The binder covers a surface of Hcp, the tube protein of the type VI secretion system in Pseudomonadota, where a largely nonpolar helix lies beside an exposed strand edge. The binder is a 93-residue miniprotein with one strand and three helices. All structures and outcomes described here are computed, and none is measured.

Target sequence: MAIDVYIQIDGIKGESTDDLHKDWIECKTVDWEVLQPKSATASTGGGHTAERCEHKDIVFTKVADLASPLLLQNSSSGKTIPKAKFEFMRADGKGERVRYFEIELTNVMISSVKPSIESGEILNETVGLKYSTVKWKYTQQKQGGGTAGNTSGGWDLSTNKVI

Starting binder: GKKISFDFDAEKSDESKIEMYALMFVYMMLVIEQLPDETRKEGLEVAREMVKEYKKDLSPEEYESMKKEMVAEFDEYLGGDEEFKAEFLKIIS

This is the structural model for those sequences.
């Protein structure tokens, strides 16, 4: 079976055997959203001249694996991890697996680990990530294969600036 | 299924932190029990290092309280494997 999403977290080895993602962590789902600014209505006529986008932690799910003890250790210590990267894969027009979306995070912290424990079921975990910066790249594909171009963007949460 | 959250927020009380760390440790042992033999050793070493951190960060009285919680939670989730329980007790001693 093909896994469509992988994350690499510096210093935390997973169990992926995919030839492009060896030792990465296999993800089941990834949920990332940027919310509209919220305090504009508290606005005060006198003080607030700009609004700030609110970024939620990035959340992914996985089956418990070799990475799980290390995720728990890093989260309990509060250790900041230099970099983490998601890569999203899909089939191109010729059926080859290609990377079409990437999310790169810097200054990462494991903010939560939420196990799902049920008798007789595989252990699943939901993992939250905080970060200082995020950069993303979407790669568009041509009909029949190959790359048509890409778009990218990023934010620095510590300064609230586009990067 | 039951959902357990390990939210490592400094705002939690000391008592809540001890209970959370105990449950987190036992969950980690549950995962380690299910790892392949090869990777199980790596998981057990992580568990040993975490105990060293707990003893560094907690007073002896706090650590003894945490141990009681860990044993109770272990018996609830991992009861029935006496060899693994012996290893668990050795690690947390």
């Amino acid at each position: 079976m093909a896994i469509d999403v992988y994350i690499q977290i510096d210093g935390i080895k997973g169990e992926s055997t995919d030839d492009l993602h060896k030792d990465w962590i296999e993800c089941k789902t990834v949920d990332w959203e940027v919310l509209q600014p919220k305090s504009a209505t508290a606005s005060t006529g006198g003080g607030h001249t700009a609004e700030r986008c609110e970024h939620k932690d990035i959340v992914f799910t996985k089956v418990a694996d070799l990475a799980s003890p290390l995720l728990l250790q890093n989260s309990s210590s509060g250790k900041t991890i230099p970099k983490a990267k998601f890569e999203f894969m899909r089939a191109d027009g010729k059926g080859e697996r290609v990377r079409y979306f990437e999310i790169e995070l810097t200054n990462v912290m494991i903010s939560s680990v939420k196990p799902s424990i049920e008798s007789g079921e595989i252990l699943n975990e939901t993992v939250g990530l905080k970060y200082s910066t995020v950069k993303w790249k979407y790669t568009q594909q041509k009909q029949g294969g190959g790359t048509a171009g890409n778009t990218s963007g990023g934010w620095d949460l510590s300064t609230n600036k586009v990067i | 299924g039951k959902k357990i959250s390990f939210d490592f927020d400094a705002e939690k009380s000391d008592e809540s932190k001890i209970e959370m760390y105990a449950l987190m440790f036992v969950y980690m042992m549950l995962v380690i029990e299910q790892l392949p033999d090869e990777t199980r050793k790596e998981g057990l070493e992580v568990a040993r290092e975490m105990v060293k951190e707990y003893k560094k960060d907690l007073s002896p009285e706090e650590y003894e309280s945490m141990k009681k919680e860990m044993v109770a939670e272990f018996d609830e989730y991992l009861g029935g494997d006496e060899e693994f329980k012996a290893e668990f007790l050795k690690i947390i001693s």

Initially, the binder's strand pairs with target residues Val113 to Ile117, while its first two helices cover the target helix around Pro69 and Leu72. Each step changes the parent sequence, meaning the best binder so far.

## Step 1: M24P, L35F and L78A

The M24P/L35F/L78A variant is predicted to engage the target far less strongly than its parent, with no reliable pose. In the parent, Met24 touches target Leu72 and Ser76, Leu35 touches target Asp65, and Leu78 has no steady contact. Proline may disrupt the first helix, but the changes are not tested separately.

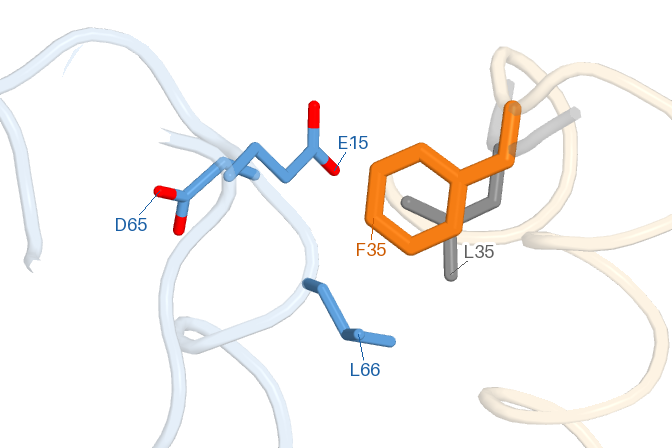
L35F near target Glu15, Asp65 and Leu66, with the old side chain gray, the new one orange and target residues blue. These views use one predicted model apiece and draw its polar contacts as dashes; the discussion ignores those that don't recur across predictions.

## Step 2: F8Y and Q34M

F8Y with Q34M is a large predicted setback, leaving the binder's placement uncertain. The parent's loop residue Phe8 rests against target Ser75 and Ser76, and its helical Gln34 against target Leu123. An added hydroxyl may fit poorly at position 8, although either change could be responsible.

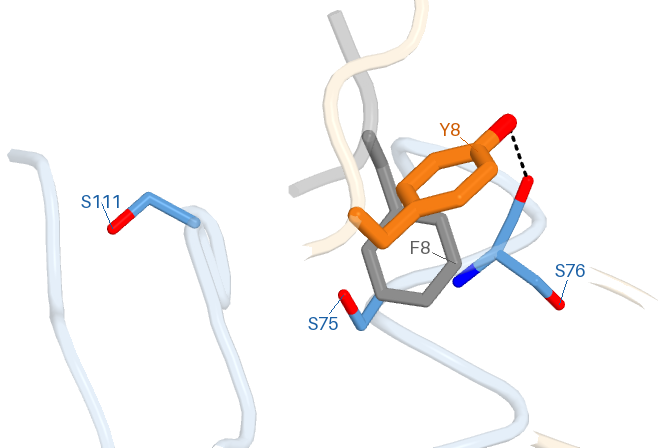
F8Y with target Ser75, Ser76 and Ser111.

## Step 3: P36G and Y54F

With P36G and Y54F, the binder is expected to bind better, and both are carried forward. Neither position, in a loop and the second helix respectively, contacts the target steadily before or after. Elsewhere, binder Phe8 gains target Ser112 and Val113, and binder Glu42 forms a salt bridge with target Lys13. Binder Gly1 and Lys3 release target Glu118 and Ser116. The benefit appears indirect and cannot be assigned to one change.

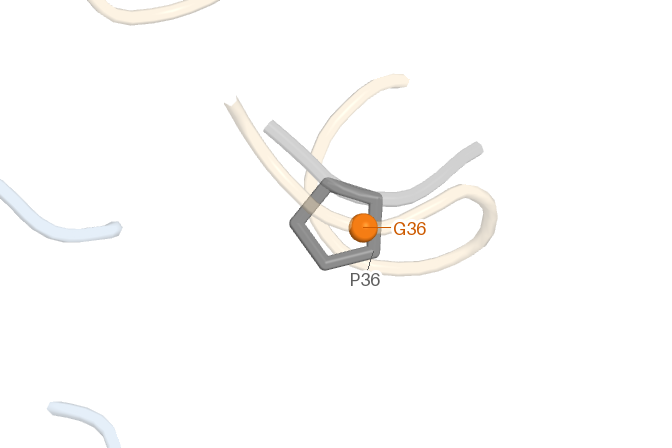
P36G, with no target residue close enough to draw.

## Step 4: K2I, S5N and E69H

The K2I/S5N/E69H complex is modelled as tighter, and this variant becomes the parent sequence. On the binder's strand, Ile2 keeps the backbone hydrogen bond to target Ile117, and Asn5 packs against target Lys114, which serine only grazes. Binder position 69, in the third helix, stays out of steady contact. Isoleucine's preference for strands and the added packing could both help.

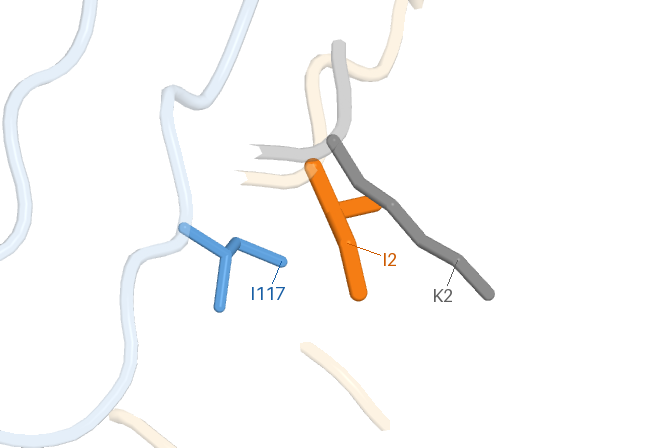
K2I beside target Ile117.

## Step 5: I32M

The computed verdict on I32M is greatly reduced binding, without a dependable pose. Ile32, in the binder's first helix, lies against target Pro69. Methionine is also nonpolar but longer and unbranched, so shape probably matters here.

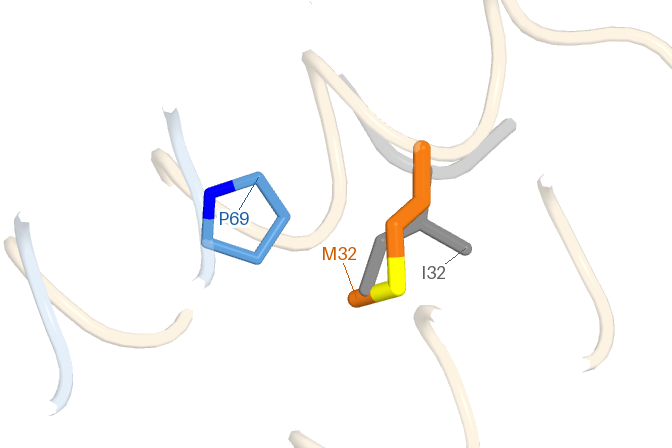
I32M near target Pro69, with the variant laid onto the parent's pose.

## Step 6: I4F and L35W

The I4F/L35W variant is predicted to engage the target much more weakly, and no convincing complex emerges. The parent's Ile4 hydrogen-bonds through its backbone to target Pro115 and packs against Pro115 and Ile117. Its Leu35 covers target Asp65 and Leu66. A large ring may crowd either site.

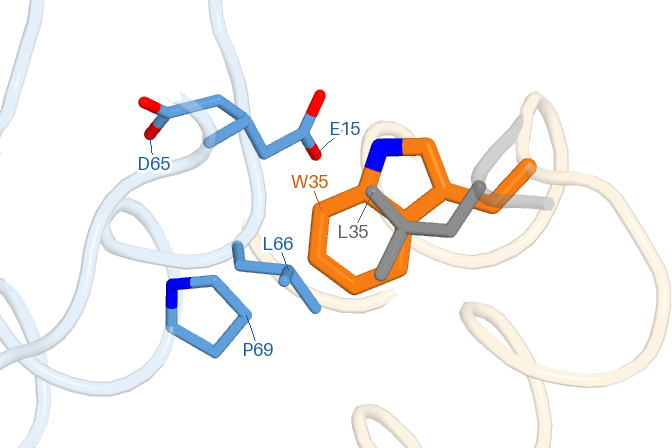
L35W among target Glu15, Asp65, Leu66 and Pro69.

## Step 7: F6S

F6S is a large predicted setback, with no trustworthy placement. Binder Phe6 pairs its backbone with target Val113 and sets its ring against Val113 and Pro115. Serine could make the same backbone bond, which suggests that the strand also needs this nonpolar bulk.

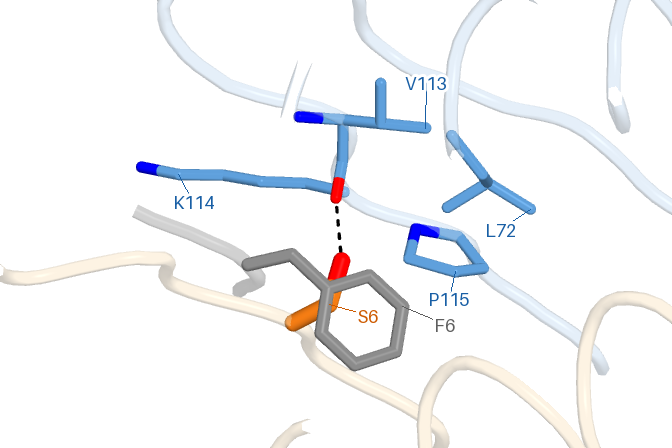
F6S with target Leu72, Val113, Lys114 and Pro115.

## Step 8: F8K

With F8K, the binder is expected to bind less well. Binder Phe8 contacts target Ser75 and Ser111 to Val113, and forms a backbone hydrogen bond with Ser111. Lysine merely brushes the area, and binder Asp9 loses its packing against target Lys130. A flexible, charged chain seems a poor substitute for a ring bridging the target's helix and strand.

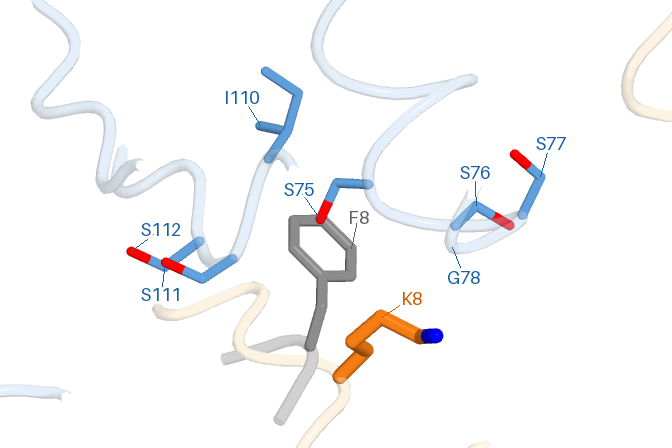
F8K with target Ser75 to Gly78 and Ile110 to Ser112.

## Step 9: F8Q and M50Y

The F8Q/M50Y complex is modelled as far looser than the parent's. Binder Gln8 only skims target Ser75 and Ser76, giving up phenylalanine's hold on the target strand. In the binder's second helix, Tyr50 retains methionine's contact with target Gln73 and adds a hydrogen bond to the Leu72 backbone. Given F8K, losing the ring is a likely contributor, although M50Y is not tested alone.

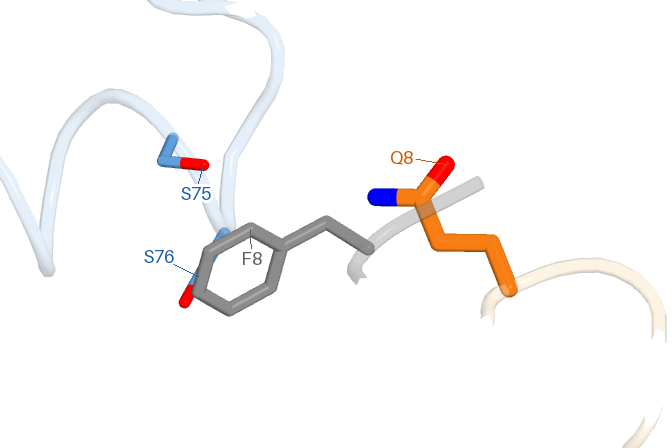
F8Q near target Ser75 and Ser76, with the parent laid onto the new pose.

## Step 10: T39L

The computed verdict on T39L is reduced binding. In the binder's second helix, leucine keeps threonine's contact with target Leu66 and also reaches Glu15. Meanwhile, binder Phe8 loses target Ser111, and binder Phe6 trades packing on target Val113 for Leu72. The larger side chain may shift the binder at the expense of strand pairing.

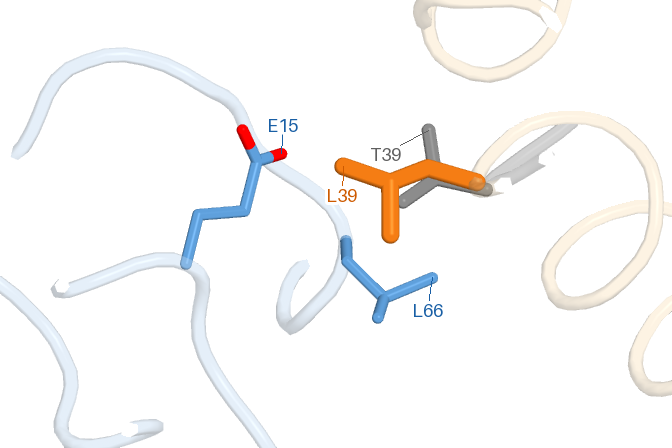
T39L beside target Glu15 and Leu66.

## Step 11: L35K

The L35K variant is predicted to engage the target far less strongly, with no reliable pose. Lysine might seem suited to target Asp65, but the binder's loop residue Leu35 also covers target Leu66. Together with the earlier variants containing aromatic residues here, this suggests a need for a moderately sized nonpolar side chain.

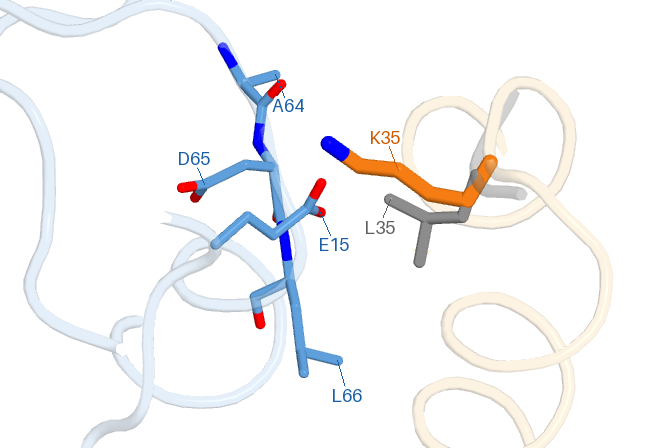
L35K near target Glu15, Ala64, Asp65 and Leu66, with the variant laid onto the parent's pose.

## Step 12: D9G

D9G is a predicted setback. The binder's loop residue Asp9 touches target Ser111 and forms a salt bridge with Lys130, whereas glycine only grazes Ser111. Losing the charge pair probably outweighs a new hydrogen bond between binder Glu49 and target Gln73.

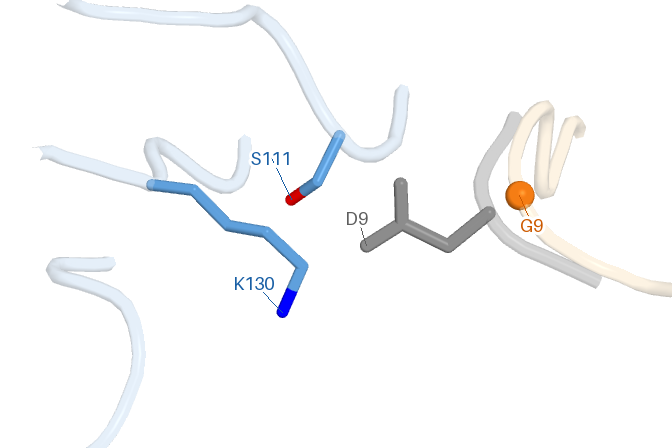
D9G with target Ser111 and Lys130.

## Step 13: D9Y

With D9Y, the binder is expected to bind worse. Tyrosine lies against target Gly78, Met109 and Ser111, but the Lys130 salt bridge disappears, as does binder Phe8's backbone bond to Ser111. Since both small and large neutral replacements fall short, the negative charge appears to matter.

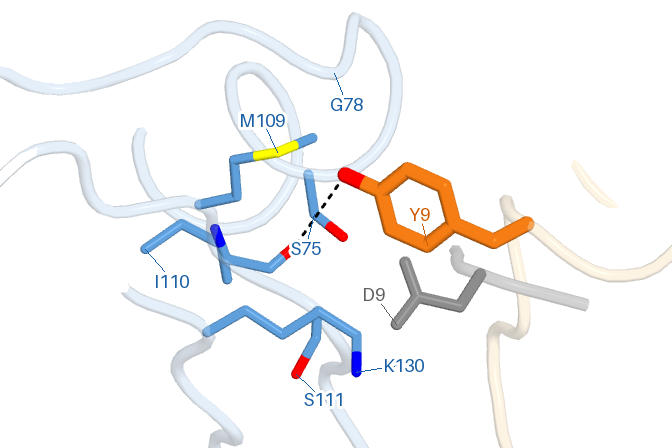
D9Y among target Ser75, Gly78, Met109, Ser111 and Lys130.

## Step 14: S16E

The S16E complex is modelled as tighter, and the change is carried forward. Neither residue at this position in the binder's first helix contacts the target steadily. Binder Glu49 gains a hydrogen bond to target Gln73, but the contacts do not explain how. Glutamate may stabilize the helix.

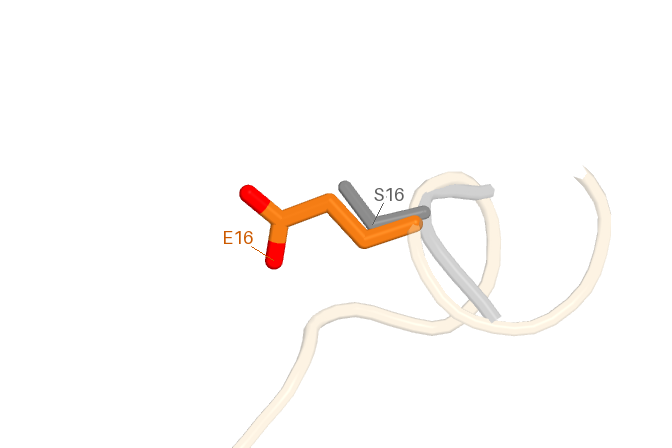
S16E, with no target residue within drawing range.

## Step 15: F6L, D9L and I32V

The computed verdict on F6L, D9L and I32V is sharply reduced binding, with placement uncertain. The binder gives up the ring against target Val113 and Pro115, the charge paired with Lys130, and some bulk at Pro69. Each position is sensitive in earlier steps, so any could contribute.

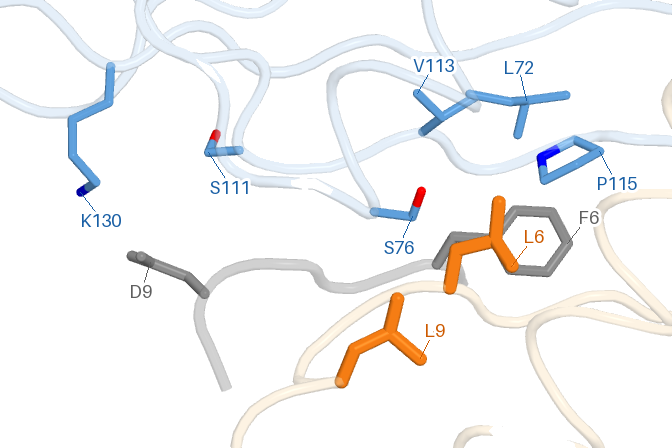
F6L and D9L with target Leu72, Ser76, Ser111, Val113, Pro115 and Lys130.

## Step 16: I4L, S13T and Q34S

The I4L/S13T/Q34S variant is predicted to engage the target about as strongly as its parent, which is retained. Binder Leu4 preserves isoleucine's backbone bond and packing with target Pro115. Loop position 13 still has no steady contact, and Ser34 loses only glutamine's faint touch on target Leu123. The similar size of leucine and isoleucine probably helps preserve the fit.

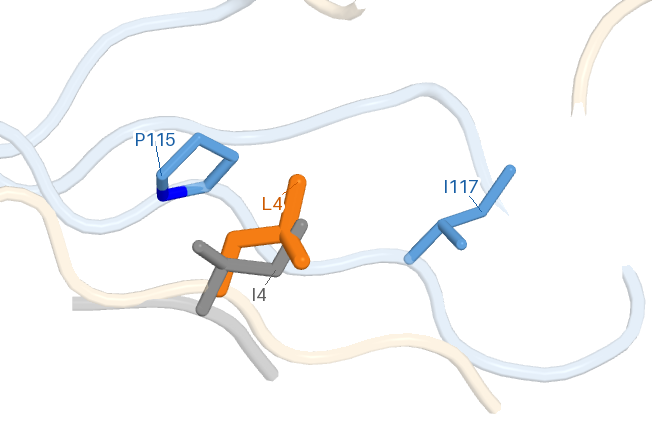
I4L beside target Pro115 and Ile117.

## What the target wants

The best design, from step 14, carries K2I, S5N, S16E, P36G, Y54F and E69H. Its modelled interface is confident, and its predicted binding is far better than the starting binder's.

Final binder: GIKINFDFDAEKSDEEKIEMYALMFVYMMLVIEQLGDETRKEGLEVAREMVKEFKKDLSPEEYESMKKHMVAEFDEYLGGDEEFKAEFLKIIS

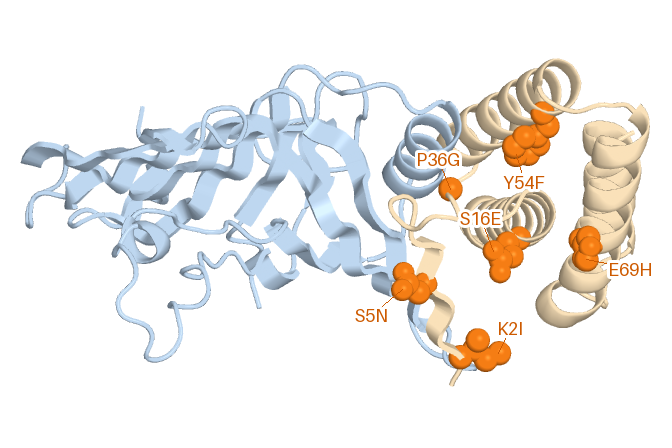
The final complex, with the target pale blue, the binder pale orange and side chains differing from the start as orange spheres.

The predictions favor a binder that pairs backbones with target Ser111 to Ile117 through positions 2, 4, 6 and 8. They favor isoleucine or leucine at 4, phenylalanine at 6 and 8, and aspartate at 9 opposite target Lys130.

Over the target helix, they favor binder Ile32 against Pro69, and Leu35 and the small Thr39 against Leu66. Binder Met24, Tyr27, Met28, Val31, Val46 and Met50 extend this packing, while binder Tyr27, Glu42 and Glu49 make polar links to target Glu125, Lys13 and Gln73, although these roles are not tested individually.

The predictions disfavor polar replacements at binder positions 6, 8 and 35, loss of the charge at 9, and longer side chains at 32 and 39. Added contacts alone do not ensure better predicted binding, and the gains come from steps that leave the central packing residues intact.